Nanobody side chains at the surface of glucosamine-6-phosphate deaminase

The site on this bacterial glucosamine-6-phosphate deaminase posed a problem of mixed chemistry. Aromatic rings lay among glycine-rich loops, polar groups and charges of both signs, so a binder had to cover greasy surface without leaving buried polar atoms unpaired. All structures and effects described here came from computation, with no experiment behind them.

Target sequence: MLNFTLTDNYAEMSTLAAKRVAQALERKPDLVMALPTGGTPIGLLQEMSRMARDNEADFSRAYSFNIDEYIPLTKDDPQSYYWFLENYFYQHANLPVENRFVPDVLAADLAVECARYERMIQDHGNFDLAVLGIGHDGHIGFNEPHSTHSPVCHVIDLNDETIEANARFFERREDVPRQAITLGMGTILKSKEIVLIANGESKAHVMKQLYECTAIDPLFPASFLLLHPDVTIICDREAASLIPSLR

Starting nanobody: QVQLQESGGGLVQAGGSLRLSCTASGRTELIVLVGWFRQAPGKDREFVAAILWISGKTDNAGSVKGRFTISRDNAKNTVYLQMNSLKPEDTAVYYCAADDDPLFGGPGSDIYWGQGTQVTVSS

Predicted starting complex, target first:
């Protein structure tokens, strides 16, 4: 069931999401989590970092798995999602390096690597908590609107517009991201608990669509969350602005 | 969500210097990446330089490497482009761009563009 929680603003959304992570960690110190990247989770990651610095949360036994990563960006590339999580969270929370997982985007056989990543998640007992963002079109991770979806970790092709926007960032054409690795919705749905965060007016339409959603629609990937018994959607007032029934 | 305002453009002789500013307002807490692009008449828009917001890590196009420096002042929500040793081929409209993803135009994100500022380098 999708449980919507309204907050007044971005800071309150971030604080509430961080409290949910801290509560899960308190119940299970070796928490296995999946964490989001991008602008929306910055406040969440900073609050988790503050909690760690202030001894309000202890991540020293926790495990963190990337939901996705750009191919061919490695851990040392400042534009990678791994680097993002390290700089906003991992290094501030003393999460052990050996407990930080991301697919090897340079593996010779990416299908074999995706299978290894899935087995690694399974060997850790699947996620205790997955924290998600949502795209304007309802995508989760890189699971974009499509008639079919892989339920497990897989490779996707970036669209030409994304490739072209970034092509001149890189000195060599082969360094330009053209693909990504992403967890499929099936793996995400094996989480014990899911928290989705959304902020700002730009998310108002997708939040309304999700709120009104009553059926699984592969062209709206967030609709797969209807299959999960424990989903909390934390949004700010702007993101909820088209949903008059939320108070 | 994010509004960007460029300033500092103008006319300068070859070999001269200019400093462009890009001030962000609105939902600035969401910014991950800021960059400068330029577009000369009849040409495609091209990347000039970028900076990752929190780390300060920078990257420059090869054509401006050693001459242009991107920097930031997070307290002022401002990114700067210091342009030295300007050449006539640097003449263009310069645009500031911001994104909430570490790649411009990543899935589910939009690039926020400024209105642009003209730089003209006379020989």
């Amino acid at each position: 069931m999708l449980n919507f929680t309204l907050t007044d603003n971005y800071a309150e959304m971030s604080t509430l999401a961080a409290k949910r992570v801290a509560q899960a960690l308190e119940r299970k110190p070796d928490l296995v989590m999946a964490l989001p990247t991008g602008g929306t989770p910055i406040g969440l990651l900073q609050e988790m970092s503050r909690m760690a610095r202030d001894n309000e949360a202890d991540f020293s036994r926790a495990y963190s798995f990337n939901i996705d990563e750009y191919i061919p960006l490695t851990k040392d590339d400042p534009q990678s999602y791994y680097w993002f999580l390290e700089n906003y969270f991992y290094q501030h929370a003393n999460l052990p390096v050996e407990n930080r997982f991301v697919p090897d985007v340079l593996a010779a056989d990416l299908a074999v690597e995706c299978a290894r990543y899935e087995r690694m998640i399974q060997d850790h007992g699947n996620f205790d908590l997955a924290v998600l963002g949502i795209g304007h079109d309802g995508h989760i991770g890189f699971n974009e609107p499509h008639s079919t979806h892989s339920p497990v970790c897989h490779v996707i092709d970036l669209n030409d517009e994304t490739i072209e926007a970034n092509a001149r960032f890189f000195e060599r054409r082969e360094d330009v991201p053209r693909q990504a690795i992403t967890l499929g919705m099936g793996t995400i749905l094996k989480s014990k608990e899911i928290v989705l965060i959304a902020n700002g007016e730009s998310k108002a339409h997708v939040m309304k669509q999700l709120y009104e959603c009553t059926a699984i629609d592969p062209l709206f990937p967030a609709s797969f969350l209807l299959l999960h018994p424990d989903v909390t959607i934390i949004c700010d007032r702007e993101a909820a602005s088209l949903i008059p029934s939320l108070r | 969500q994010v509004q960007l305002q460029e300033s500092g453009g103008g006319l300068v002789q070859a070999g001269g210097s200019l400093r462009l500013s890009c001030t962000a307002s609105g939902r600035t807490e969401l910014i991950v990446l800021v960059g400068w692009f330029r577009q000369a008449p009849g040409k495609d828009r091209e990347f000039v330089a970028a900076i990752l917001w929190i780390s300060g890590k920078t990257d420059n196009a090869g054509s401006v490497k050693g001459r242009f420096t991107i920097s930031r002042d997070n307290a002022k929500n401002t990114v700067y482009l210091q342009m030295n040793s300007l050449k006539p081929e640097d003449t263009a409209v310069y645009y500031c761009a911001a994104d909430d993803d570490p790649l411009f135009g990543g899935p589910g994100s939009d690039i926020y563009w400024g209105q642009g500022t003209q730089v003209t380098v006379s020989s």

Residues are numbered sequentially along each chain, without an antibody numbering scheme. Every swap was made in the nanobody, and each mutant was built on and compared with the reference, the best design up to that point.

Mutant 1. L30F+I54V+G106N was predicted to destabilize the complex. The binder's Phe30 extended its packing from target Tyr10 to Gly39 and Asn199, Val54 added target Asn87, and Asn106 hydrogen-bonded to target Tyr70. However, the binder's Pro107 left target Tyr70 and Phe142, and its Gly105 lost a backbone bond to Thr162. This disturbance of CDR3 may have outweighed the gains.

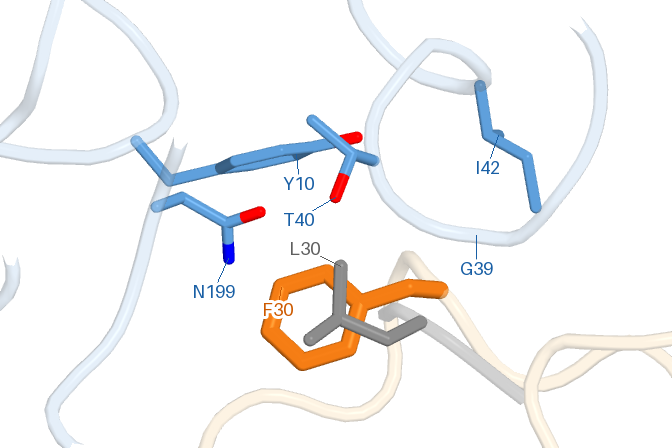
L30F is shown near target Tyr10, Gly39 and Asn199, with the old side chain gray, the new one orange and target residues blue. In every panel, a dashed line is a polar contact in that particular model; only those that persist from model to model count as bonds in the text.

Mutant 2. L52K+L103M was predicted to destabilize the complex severely, and no reliable pose emerged. The binder's Leu52 had rested on target Pro78, and Leu103 among target Tyr70, Gln79, Asn166 and Pro177. Either a charge at the first spot or an unbranched chain at the second could have been responsible.

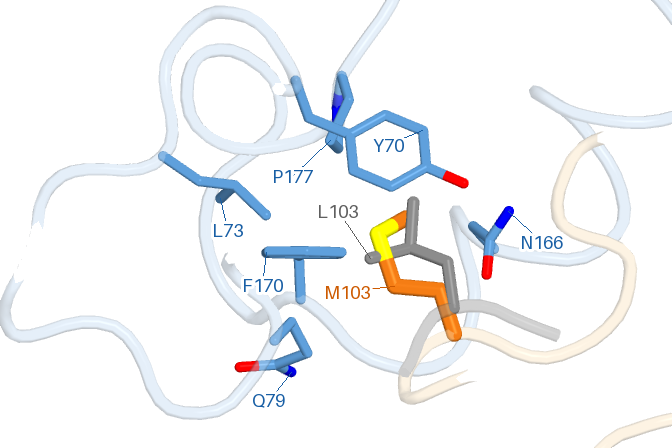
L103M is shown with target Tyr70, Gln79, Asn166 and Pro177.

Mutant 3. For L30V+L33Y+L103G, the prediction was destabilization. The binder's Val30 and Tyr33 kept their respective target partners, Tyr10 and Phe169, but Gly103 had no side chain to fill the space leucine had occupied. The pose shifted, and the binder's Asp101 lost its hydrogen bond to target Tyr70. The vacated space was a plausible cause, though it was not tested alone.

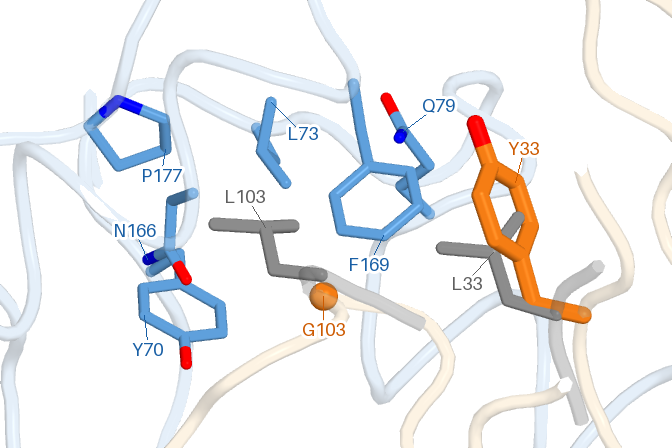
L103G+L33Y is shown with target Tyr70, Asn166, Phe169 and Pro177.

Mutant 4. I31N+I54L was predicted to stabilize the complex and became the reference. The binder's Asn31, like the isoleucine before it, only grazed the target. Leu54 spread from target Tyr88 onto Trp83 and Asn87, suggesting that leucine's shape suited this aromatic helix face. The pose also moved, bringing the binder's Leu52 and Lys57 to target Gln79 and breaking its Arg27 salt bridges, so neither swap could take sole credit.

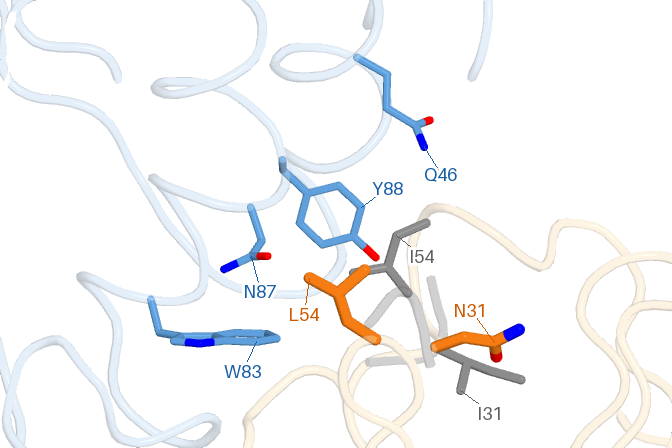
I54L+I31N is shown with target Gln46, Trp83, Asn87 and Tyr88.

Mutant 5. L52P+G106L+G108K brought a large predicted destabilization. The binder's Leu106 gained packing on target Tyr70 and Thr162, and Lys108 on target His139 and Phe142. Pro52, though, largely gave up leucine's hold on target Pro78 and Gln79, and the binder's Ser55, Lys57 and Asp59 also lost contacts. Proline may have distorted CDR2.

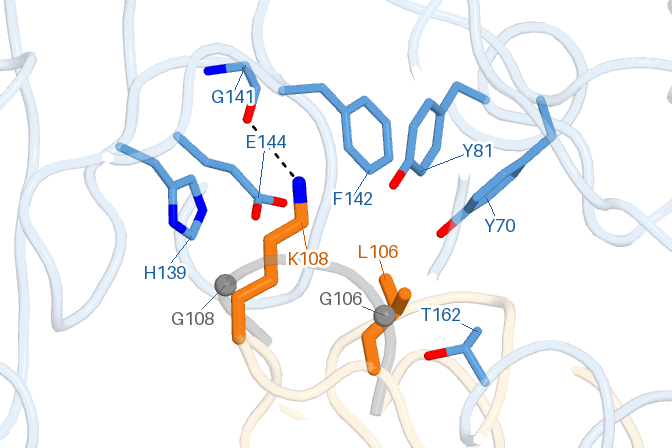
G108K+G106L is shown with target Tyr70, His139, Phe142 and Thr162.

Mutant 6. F104A+P107N was predicted to be strongly destabilizing, leaving the binder without a credible placement. Its Phe104 had lain against target Phe169, and Pro107 against target Tyr70, Phe142, Glu144 and Leu158. Removing both rings probably cost nonpolar packing as well as loop rigidity.

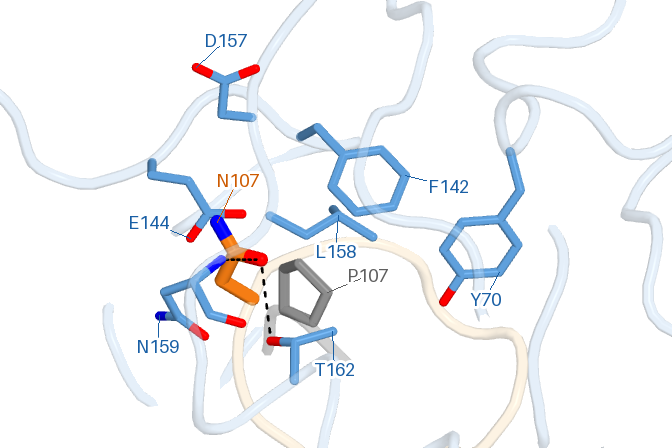
P107N is shown with target Tyr70, Phe142, Glu144 and Leu158.

Mutant 7. G108R alone was predicted to stabilize the complex, and it was carried forward. Glycine had merely brushed target His139. Arginine formed a salt bridge with target Asp68, hydrogen-bonded to Thr37 and Tyr81, and packed along Tyr81, Gly141 and Phe142. Its long chain and flat, charged tip apparently suited a recess offering both aromatic surface and oxygen partners.

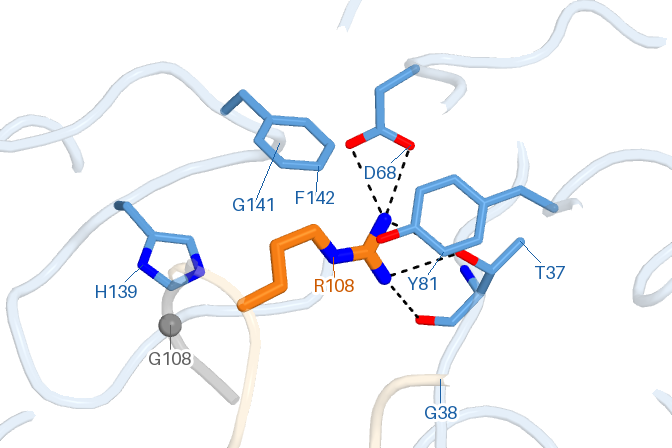
G108R is shown with target Thr37, Asp68, Tyr81 and Phe142.

Mutant 8. With R27Y, the complex was predicted to be destabilized. The binder's Arg27 had packed on target Tyr10 and Gly39 and hydrogen-bonded to Asn199 and the Gly39 backbone. Tyrosine settled on target Ile42 instead, and the binder's Glu29 lost its bond to target Gln46. The ring seemed a poor substitute for a flexible hydrogen-bond donor.

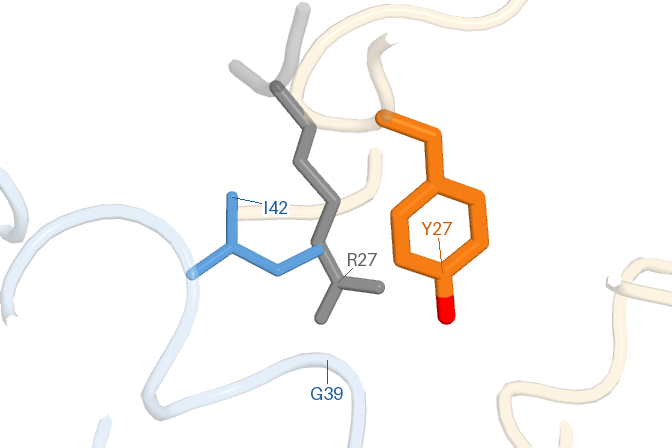
R27Y is shown with target Gly39 and Ile42, the old binder laid onto the new pose.

Mutant 9. D110E left predicted stability essentially unchanged and was not kept. The binder's aspartate had only skimmed target Ser202 and Lys203, whereas the longer glutamate made a salt bridge with Lys203 and bonded to the target's His136 backbone. The cost of desolvating and ordering the side chain may have offset these gains.

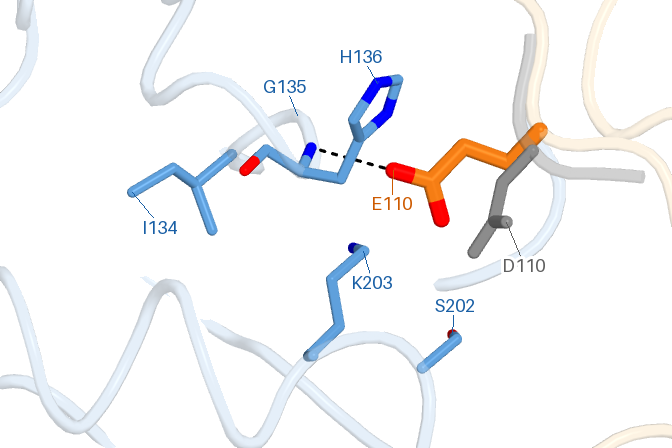
D110E is shown with target His136, Ser202 and Lys203.

Mutant 10. A sharp destabilization was predicted for G26L+L103E, which yielded no dependable pose. The binder's Gly26 had hardly met target Tyr10, while Leu103 had packed on target Tyr70, Asn166 and Pro177. Burying a carboxylate there would likely be costly, although losing the flexible glycine could also have mattered.

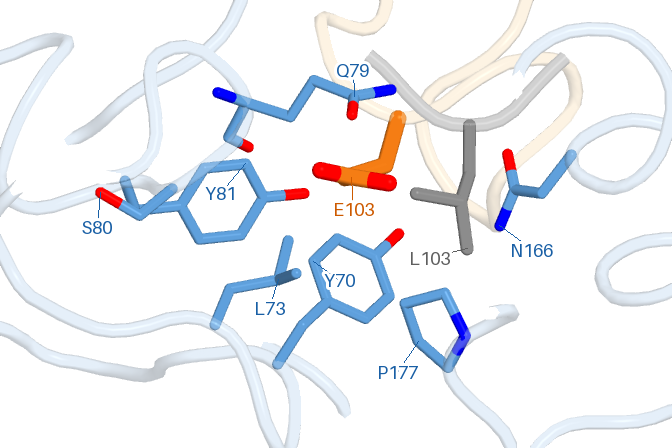
L103E is shown with target Tyr70, Asn166 and Pro177.

Mutant 11. G105Y made no appreciable difference to predicted stability, so the reference stood. Glycine had sat loosely by target Thr162. The binder's new tyrosine bonded to that residue through its backbone and packed on target Ala165, perhaps too small a surface to reward a large ring.

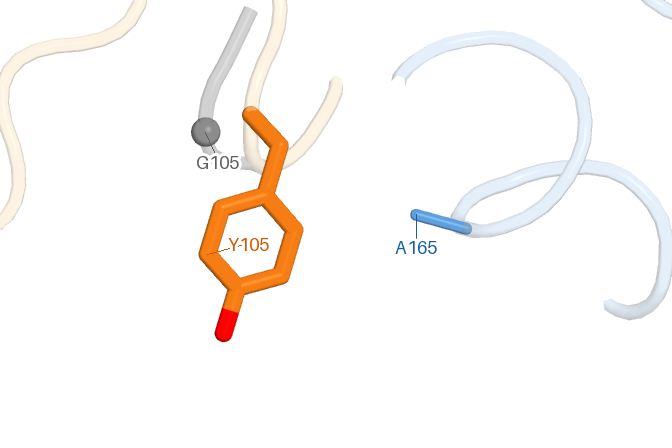
G105Y is shown with target Ala165.

Mutant 12. R27H+L52E+D101I was predicted to destabilize the complex greatly, and its pose could not be established. Histidine was shorter than the arginine that had reached target Gly39 and Asn199, and glutamate put a charge where leucine had packed on target Gln79. Isoleucine could not reproduce the hydrogen bonds from the binder's Asp101 to target Tyr70 and Tyr81. Any of these could have contributed.

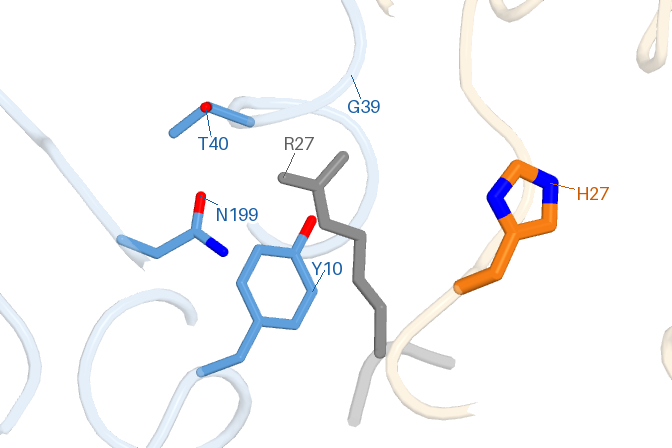
R27H is shown with target Tyr10, Gly39 and Asn199, the mutant laid onto the earlier design's pose.

Mutant 13. S109Y was destabilizing in the prediction. Serine had made only glancing contact with target His136, while tyrosine packed on it and added a backbone hydrogen bond. Elsewhere, some packing was gained, but the binder's Val32, Leu54 and Asp101 each lost some. The contacts did not clearly explain the result.

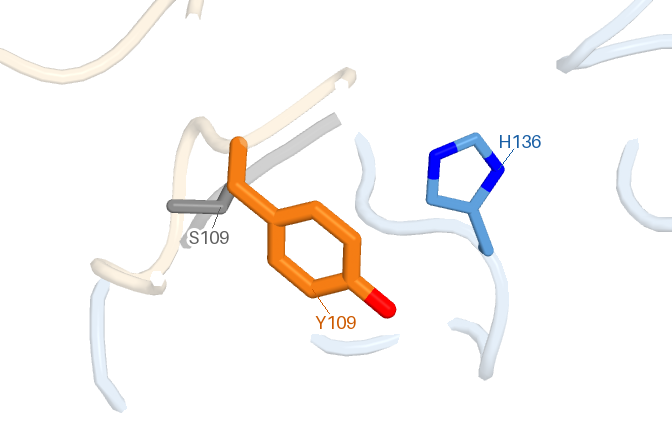
S109Y is shown with target His136.

Mutant 14. L30M+S55D+R108E was predicted to destabilize the complex markedly. The binder's Met30 gained packing on target Tyr10, Gly39 and Asn199, and Asp55 kept serine's contacts with target Pro78 and Trp83. Glu108 lost arginine's whole network and only skirted target His139. Given mutant 7, reversing the charge that had paired with target Asp68 was the likeliest cause.

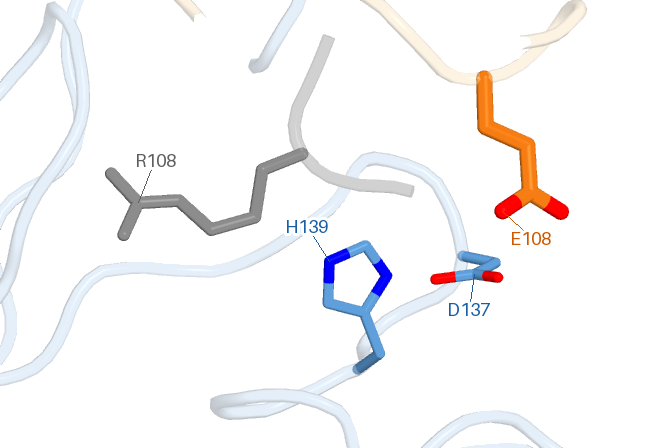
R108E is shown with target Asp137 and His139, the old binder laid onto the new pose.

Mutant 15. Stabilization was predicted for L30I+G105Y+D110E, which became the reference. The binder's Tyr105 again met target Thr162 and Ala165, and Glu110 engaged target Lys203 and His136, now with a further hydrogen bond to the histidine. Ile30 made no lasting contact, where leucine had grazed target Ile42. G105Y and D110E had each been neutral alone, so small gains may have added up, or L30I may have helped indirectly.

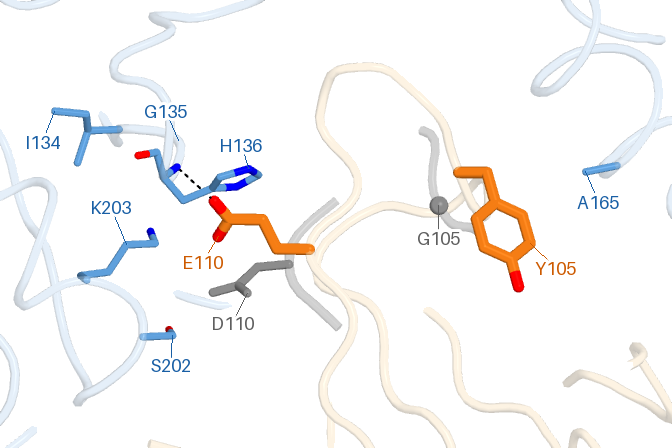
D110E+G105Y is shown with target His136, Ala165 and Lys203.

Mutant 16. G26F+F104T+Y105L was predicted to be heavily destabilizing. The binder's Phe26 found no steady partner, Leu105 moved from target Ala165 to Glu161, and Thr104 kept the backbone bond to target Asn166 but traded Phe169 for Ala165. The binder's Gln1 also let go of target Gly200 and Ser202. As in mutant 6, the lost aromatic pairing was one possible cause.

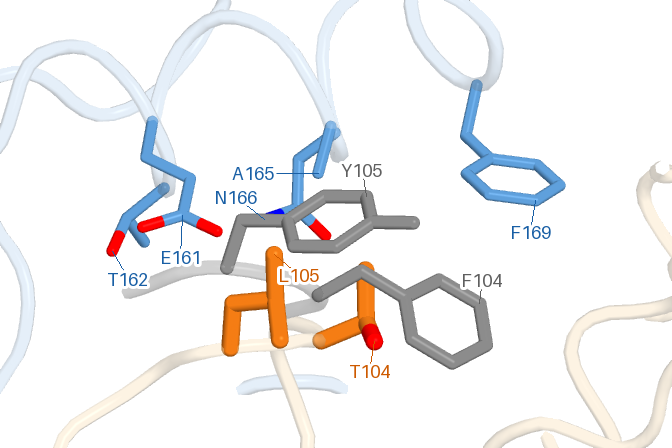
Y105L+F104T is shown with target Glu161, Ala165, Asn166 and Phe169.

Mutant 17. R27H+D101N+G106Q was predicted to destabilize the complex substantially, with no trustworthy pose. The swaps removed the arginine bonded to target Asn199, neutralized the aspartate bonded to target Tyr70 and Tyr81, and added bulk near target Thr162. Asparagine would accept hydrogen bonds more weakly than aspartate, but its effect was not isolated.

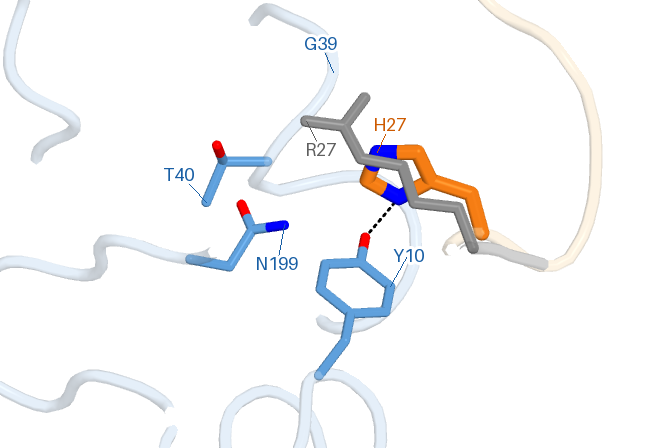
R27H is shown with target Tyr10, Gly39, Thr40 and Asn199.

The best design overall was mutant 15, carrying L30I+I31N+I54L+G105Y+G108R+D110E. It had a confidently modelled interface and was predicted to form a far more stable complex than the starting nanobody.

Final nanobody: QVQLQESGGGLVQAGGSLRLSCTASGRTEINVLVGWFRQAPGKDREFVAAILWLSGKTDNAGSVKGRFTISRDNAKNTVYLQMNSLKPEDTAVYYCAADDDPLFYGPRSEIYWGQGTQVTVSS

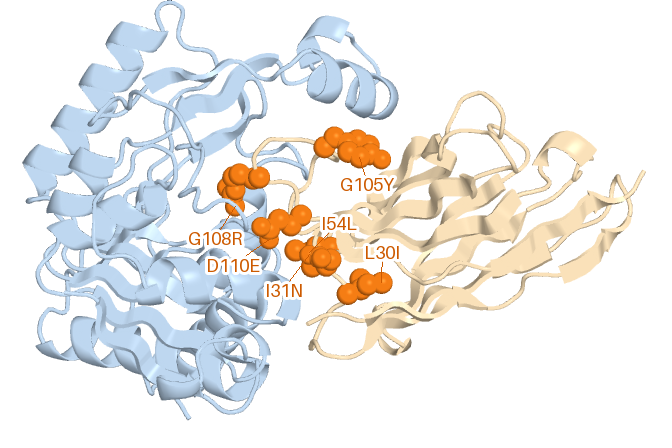
The whole final complex is shown with the target pale blue, the binder pale orange and side chains that differ from the start as orange spheres.

The predictions favored an interface centered on CDR3. The clearest single gain was arginine at binder position 108, reaching target Asp68, Thr37 and Tyr81. Arginine also outperformed tyrosine at position 27, beside target Gly39 and Asn199. The best designs kept the binder's Asp101 for target Tyr70 and Tyr81, Leu103 between target Tyr70 and Pro177, Phe104 against target Phe169, and Pro107 against target Phe142. In CDR2, they had leucine at 52 for target Pro78 and Gln79, and at 54 for target Trp83 and Tyr88. Support for these came from combined swaps, and the binder's Tyr105 and Glu110 were favored only together with Ile30.

The predictions disfavored tyrosine at binder position 109. Less certainly, they argued against an acid at 103 or 108, a charge or proline at 52, and replacing the glycines at 26 and 106. Added contacts alone were a poor guide, and often came with losses elsewhere in the interface.